# Fitting an antibody to a HIRAN domain

This site on a HIRAN domain-containing protein from Bacteroidota mixes aromatic rings with acidic side chains and polar loops. A binder must cover the rings while replacing the hydrogen bonds that nearby polar groups would otherwise make with water.

Target sequence: MKTTKRHFLHFDIAGFTYWDGCEVLQELKVGTTLTLVRENDNQFDAYAVAIYFGDHKLGFIPRGENHQISKFLELGHSDLFETRINRLSPEENPENQVGVIVYLKAKTTKVE

Starting antibody Fv: VH: EVTLKESGPALVKPTQTLTLTCTFSGFSQSFRHIIAGWIRQPPGKALEWLANIYGEKRKYYNPSLKNRLTISKDTSKNQVVLTMTNMDPVDTATYYCARLYEYGPYVWGQGTMVTVSS VL: DIQMTQSPSSLSASVGDRVTITCLASEDISDALAWYQQKPGKAPKLLIYAADNLFSGVPSRFSGSGSGTDYTLTISSLQPEDFATYYCQQVYDYPLTFGGGTKVEIK

This is the structural model for those sequences.
Amino acid sequence: MKTTKRHFLHFDIAGFTYWDGCEVLQELKVGTTLTLVRENDNQFDAYAVAIYFGDHKLGFIPRGENHQISKFLELGHSDLFETRINRLSPEENPENQVGVIVYLKAKTTKVE
Amino acid sequence: EVTLKESGPALVKPTQTLTLTCTFSGFSQSFRHIIAGWIRQPPGKALEWLANIYGEKRKYYNPSLKNRLTISKDTSKNQVVLTMTNMDPVDTATYYCARLYEYGPYVWGQGTMVTVSS
Amino acid sequence: DIQMTQSPSSLSASVGDRVTITCLASEDISDALAWYQQKPGKAPKLLIYAADNLFSGVPSRFSGSGSGTDYTLTISSLQPEDFATYYCQQVYDYPLTFGGGTKVEIK
């Protein structure tokens, strides 16, 4: 079996209920693809990485876990990562409702 | 650098409806996701929170103002609009718009003074 | 509604003094408290968030402490530019209520 990606990071979304999470919760499923976006102008966290489902902001990578991904995104390497929901626990506390896994993708070799 | 600028009438007659507009600029994310709010301060008095808006649909209002407030976004103009009905002389205050994070207001406009007088 | 009782309402102090301002919440707000500085004719500026976190660019002489219902802003060595009114605000539950303010005057 060919290895195409490796586990890189997993976490629960920080601030899920403060943003658009409640508006889209019923559309989220285990396996849903998410987008990571660095917030360059975030005055609370210089390494802030926001998490999106389409046009909906779901929250952030937790402050203590965002430094490496933030640096890659700052330098334009967003294509290194595949981000997916790996757990939905809507009856838990807000900070434990949505689990996310980030994979590091294998480099794609272009065929001539 | 994010900046906020309030605009609206400086003078309103009692019973009229006040409409204030806050124009946002200098932000890097989609305006839809900027959390905004309004706070007022009567001359020489404490700050009073009025309303917050998250996205386009999640709105929170100070219940002491009994449905007199409406907050909305105009994403095409990068504006947040506050409407306050049935103005009274006690509503004379400086009105501030603010950008919020989960920890509260952190970028404020310079404020606009609204006087309610016959 | 969560009420915030701020004390003192005013104080006079000399440059170099240690200044302490307190806020009491009517119920547990779990460190969801912010402190603001407002100079005459200006908008408030955020000093402290989440009870004890210093906001970016704020001098280290400012600090926040407390938990539950009791919170404190401390200025370790008062400077001439610290002449202002200070407000606390709870951001735990709506409506988001402010304290009554503390005016700090320099003797």

All structures and outcomes here are computed by a predictive model rather than measured. Numbering is sequential along each chain, not by an antibody scheme.

Initially, heavy-chain Tyr101, Tyr103 and Tyr106 and light-chain Leu46, Tyr49 and Phe55 surround Phe44 in a target loop. Heavy-chain Ile35, Tyr54, Arg58 and Glu102 meet the target's helical Tyr18 and Trp19. This antibody is our first working design.

## 1. Heavy-chain Y101H

The Y101H mutant is predicted to bind about as well as the working design. In CDR-H3, histidine still touches target Trp19 and Phe44. It loses contact with target Phe60 and a hydrogen bond to Asn42, but its backbone bonds to target Tyr18, perhaps compensating. Tyrosine stays.

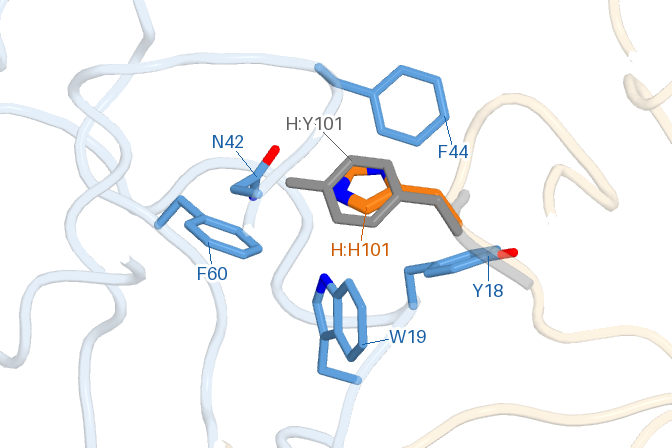
Heavy-chain Y101H, with the old side chain gray, the new one orange, and target Tyr18, Trp19, Asn42, Phe44 and Phe60 blue. The close-ups each come from a single predicted structure, whose polar contacts are dashed; a bond that most other predictions lack is treated as absent in the text.

## 2. Heavy-chain R58I/Y103D

Against the working design, R58I/Y103D lowers predicted affinity. Isoleucine cannot reproduce the hydrogen bonds from CDR-H2 Arg58 to the target backbone at Thr17, Tyr18 and Trp19, and aspartate removes a ring from beside target Phe44. Either could matter, but the mutant cannot be placed reliably. Neither edit is kept.

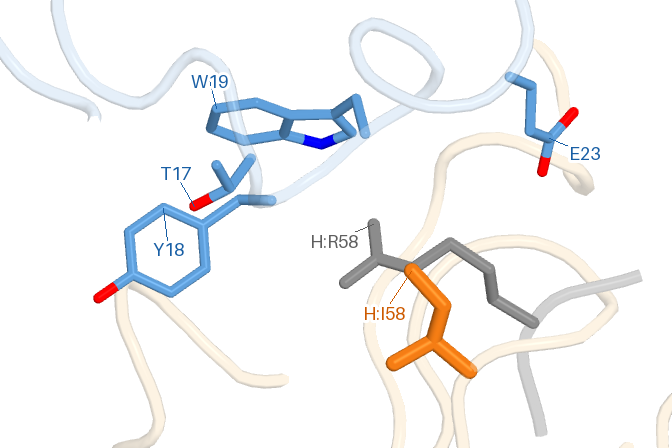
Heavy-chain R58I beside target Thr17, Tyr18, Trp19 and Glu23.

## 3. Heavy-chain Y54L/Y101E/Y103L

Computed affinity following Y54L/Y101E/Y103L turns out lower. The edits remove CDR-H2 and CDR-H3 rings that together cover target Tyr18, Trp19, Phe44 and Phe60. Lost aromatic packing is a plausible cause, although the new geometry is uncertain and no single edit can be blamed. The tyrosines stay.

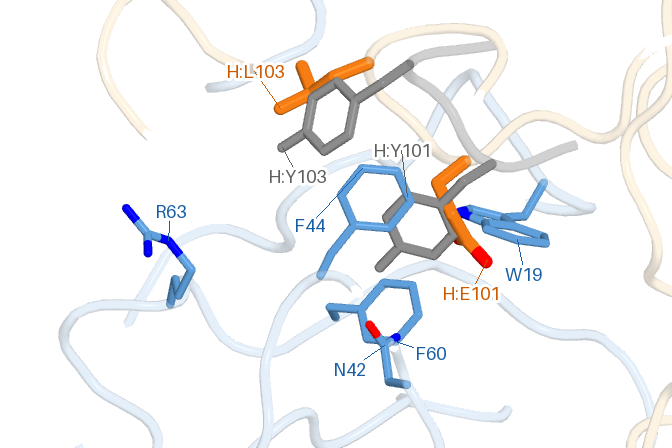
Heavy-chain Y101E/Y103L with target Trp19, Asn42, Phe44, Phe60 and Arg63.

## 4. Heavy-chain R58W

For the R58W mutant, modelled binding to the target is worse. No dependable arrangement emerges, but this edit isolates the position. Arginine's flexible, positively charged side chain probably suits the backbone around target Tyr18 better than a rigid indole does. Arginine is retained.

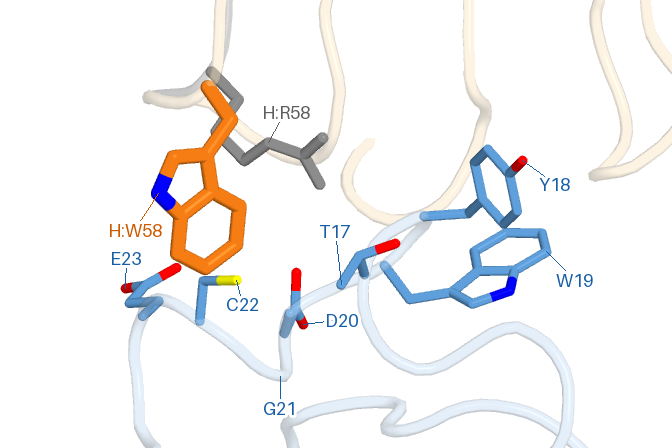
Heavy-chain R58W beside the target stretch from Thr17 to Glu23.

## 5. Heavy-chain I35V/Y106D

With the working design as the baseline, I35V/Y106D raises predicted affinity. In CDR-H1, isoleucine touches target Trp19, whereas the smaller valine meets Tyr18 too. In CDR-H3, aspartate preserves the contact with target Phe44 and adds packing against Gln43 and a hydrogen bond to its backbone.

Elsewhere, heavy-chain Val2, Ser28 and Arg99 gain contacts with target Asp41, while heavy-chain Arg58 releases target Thr17. The smaller side chains may let the target settle closer, though their separate contributions are unknown. Both edits enter the working design.

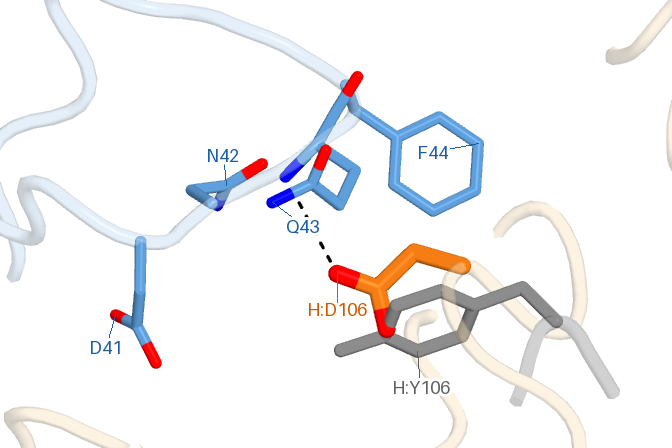
Heavy-chain Y106D with target Asp41, Asn42, Gln43 and Phe44.

## 6. Heavy-chain V35I/Y54F/Y103N

Expected affinity following V35I/Y54F/Y103N is essentially unchanged. Each replacement keeps its predecessor's target partners: Tyr18 and Trp19 for isoleucine, Tyr18 for phenylalanine, and Phe44 for asparagine. These positions may be somewhat tolerant, or opposing effects may cancel. The edits are set aside.

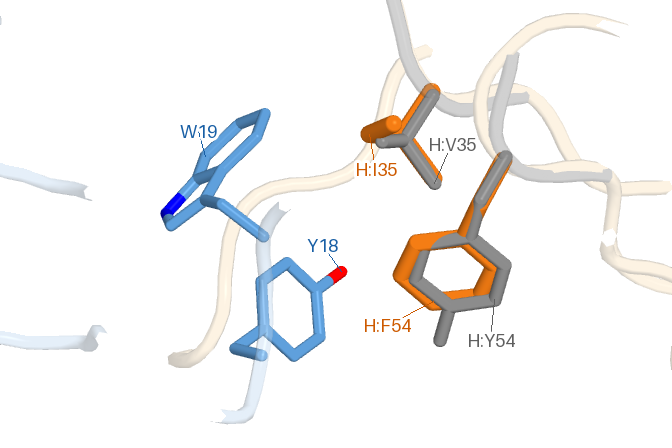
Heavy-chain V35I/Y54F with target Tyr18 and Trp19.

## 7. Heavy-chain Y103F

The Y103F mutant is predicted to bind better. The CDR-H3 ring loses its hydroxyl and still rests against target Phe44, possibly at a lower cost in shedding water.

The effect could also be indirect. Heavy-chain Tyr54 moves from target Tyr18 to Trp19 and hydrogen-bonds to Asp20, while heavy-chain Gln29 trades a bond to target Lys57 for packing against Glu39. Y103F is carried forward.

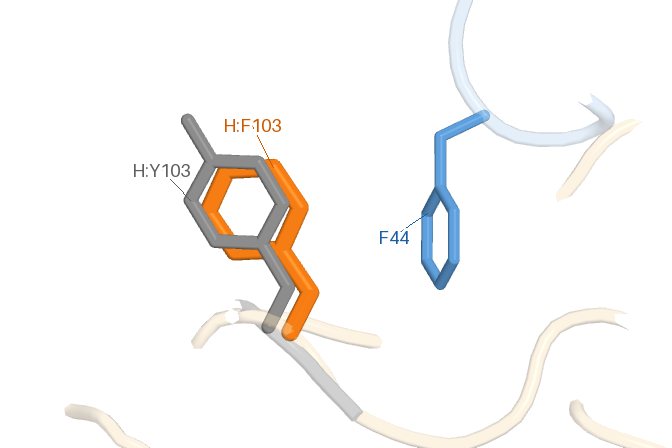
Heavy-chain Y103F beside target Phe44.

## 8. Heavy-chain F27I / light-chain F55L

Relative to the working design, F27I/F55L sharply lowers computed affinity. Either residue at heavy-chain position 27 only grazes target Asp41. In CDR-L2, leucine keeps contact with target Phe44 but loses Gln43. These modest changes do not explain so large a drop, and the pair is discarded.

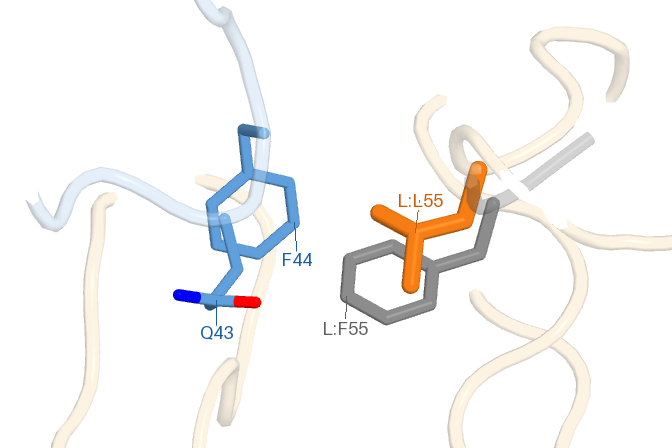
Light-chain F55L with target Gln43 and Phe44.

## 9. Heavy-chain R99N/Y101I / light-chain Y49V

Predicted affinity following R99N/Y101I/Y49V turns out far lower. In the working design, heavy-chain Arg99 forms a salt bridge with target Asp41, and heavy-chain Tyr101 spans target Trp19, Phe44 and Phe60 while hydrogen-bonding to Glu39. Light-chain Tyr49, in the framework, touches target Phe44 and bonds to Arg63.

The shorter replacements probably cannot supply that charge and reach, although their contacts are unresolved. None is adopted.

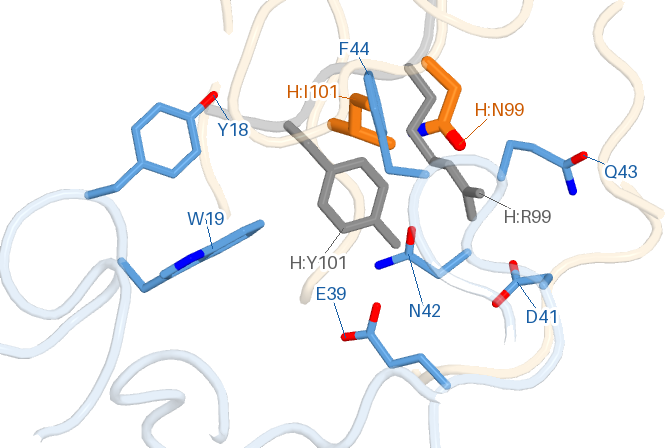
Heavy-chain R99N/Y101I, overlaid on the earlier design's pose, with target Tyr18, Trp19, Glu39, Asp41 and Phe44.

## 10. Light-chain S56G

For the S56G mutant, modelled binding is worse. This CDR-L2 serine only brushes target Gln43, and glycine makes no lasting contact. Further away, heavy-chain His33 loses contacts with target Asp55 and Lys57, and heavy-chain Val35 with target Tyr18. Glycine's flexibility may disturb the fit indirectly. Serine stays.

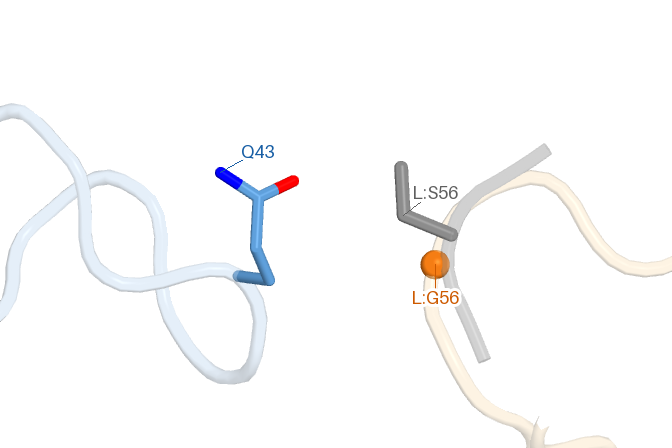
Light-chain S56G near target Gln43.

## 11. Heavy-chain R58V/E102V / light-chain Y49D

Compared with the working design, R58V/E102V/Y49D greatly lowers expected affinity. The edits remove arginine's bonds to the target backbone, glutamate's packing against target Tyr18, and tyrosine's contacts with target Phe44 and Arg63. Aspartate could in principle pair with that target arginine, but no trustworthy complex emerges to show it. All three edits are dropped.

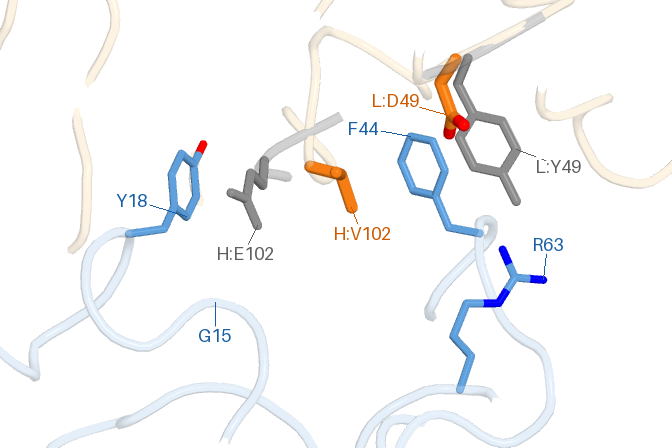
Heavy-chain E102V and light-chain Y49D, overlaid on the earlier design's pose, with target Gly15, Tyr18, Phe44 and Arg63.

## 12. Light-chain D31N

Computed affinity following D31N comes out lower. The edit removes a negative charge from CDR-L1, but neither residue consistently touches the target, so direct contacts offer no explanation. Elsewhere, heavy-chain Tyr54 returns from target Trp19 and Asp20 to Tyr18, and heavy-chain Gln29 leaves target Glu39. Aspartate remains.

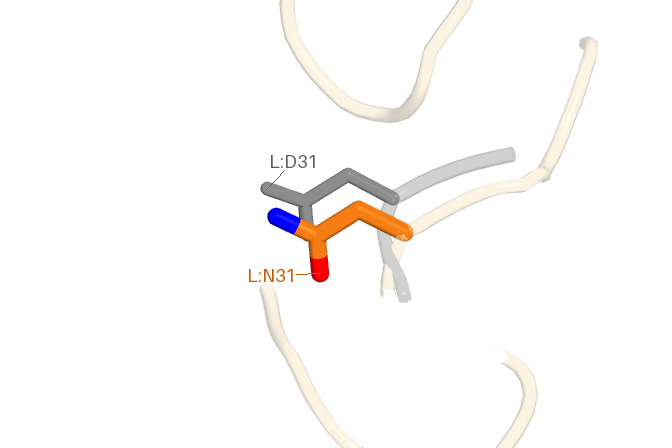
Light-chain D31N, with no target residue close enough to draw.

## 13. Light-chain F55L

The F55L mutant is predicted to bind worse. Leucine again holds target Phe44 and loses Gln43, so in this setting it may cover the loop less fully than phenylalanine. The drop is smaller than in mutant 8, suggesting that heavy-chain F27I adds to the loss there. The working design is unchanged.

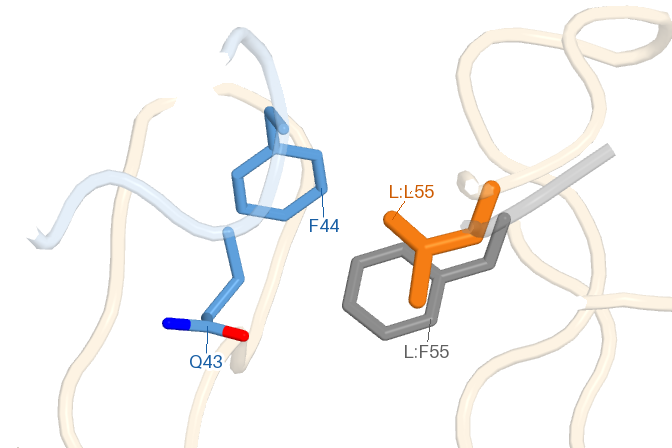
Light-chain F55L beside target Gln43 and Phe44.

## 14. Heavy-chain S28I/G104A / light-chain Y49W

Against the working design, S28I/G104A/Y49W steeply lowers predicted affinity. Isoleucine lacks the hydroxyl through which CDR-H1 Ser28 bonds to target Asp41. Alanine and tryptophan add bulk near target Phe44, and the tyrosine that bonds to target Arg63 is gone. Crowding and lost hydrogen bonds are both plausible, but the mutant's placement is too uncertain to tell. Nothing is kept.

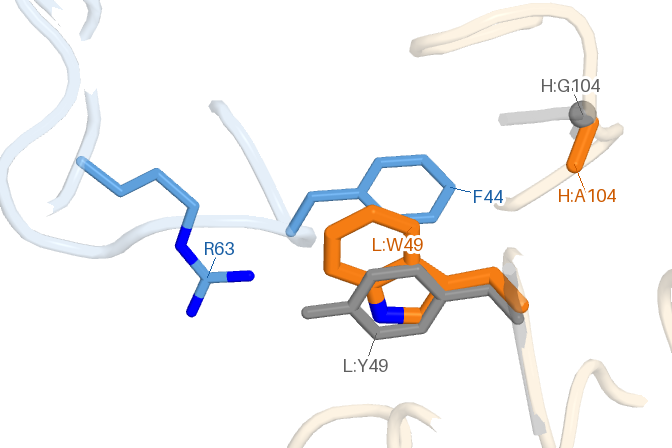
Light-chain Y49W and heavy-chain G104A, overlaid on the earlier design's pose, with target Phe44 and Arg63.

## 15. Heavy-chain F31L/P105A / light-chain F55L

Modelled affinity following F31L/P105A/F55L turns out higher. Position 31 in CDR-H1 has no persistent target contact before or after, and alanine in CDR-H3 gives up proline's glancing touch on target Phe44. Light-chain Leu55 now reaches both target Gln43 and Phe44. Heavy-chain His33 gains a hydrogen bond to target Asp55, as heavy-chain Arg32 loses one to that residue's backbone.

Since F55L alone is unfavorable, one or both heavy-chain edits probably help, perhaps by reshaping their loops. All three are carried forward.

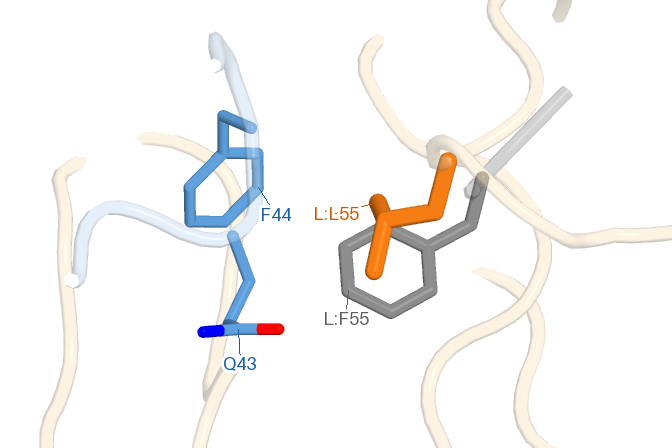
Light-chain F55L alongside target Gln43 and Phe44.

## What this target wants from a binder

The best design combines heavy-chain F31L/I35V/Y103F/P105A/Y106D with light-chain F55L. It is predicted to bind far better than the starting antibody, through a confidently modelled interface.

Final sequence: VH: EVTLKESGPALVKPTQTLTLTCTFSGFSQSLRHIVAGWIRQPPGKALEWLANIYGEKRKYYNPSLKNRLTISKDTSKNQVVLTMTNMDPVDTATYYCARLYEFGADVWGQGTMVTVSS VL: DIQMTQSPSSLSASVGDRVTITCLASEDISDALAWYQQKPGKAPKLLIYAADNLLSGVPSRFSGSGSGTDYTLTISSLQPEDFATYYCQQVYDYPLTFGGGTKVEIK

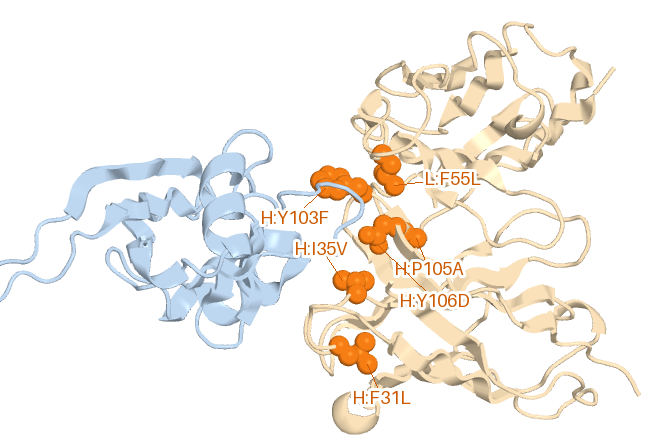
The final complex, with the target pale blue, the binder pale orange, and side chains that differ from the start as orange spheres.

The predictions favor a largely hydrophobic enclosure for target Phe44, built from heavy-chain Tyr101 and Phe103 and light-chain Leu46, Tyr49 and Leu55. Heavy-chain position 101 accepts tyrosine or histidine, and position 103 prefers phenylalanine to tyrosine. Smaller residues are favored as a pair at heavy-chain positions 35 and 106: valine against target Tyr18 and Trp19, and aspartate at the backbone of target Gln43.

Around this core, the favored design supplies polar partners. Heavy-chain Arg58 bonds to the target's helical backbone, heavy-chain Arg32 and Tyr54 to target Asp20, heavy-chain Ser28 and Arg99 to target Asp41, and heavy-chain His33 to target Asp55.

The predictions discourage hydrophobic replacements for heavy-chain Arg58, the peripheral light-chain edits S56G and D31N, and light-chain F55L without its accompanying heavy-chain edits. They also argue for keeping light-chain Tyr49, although it is only ever changed in combination.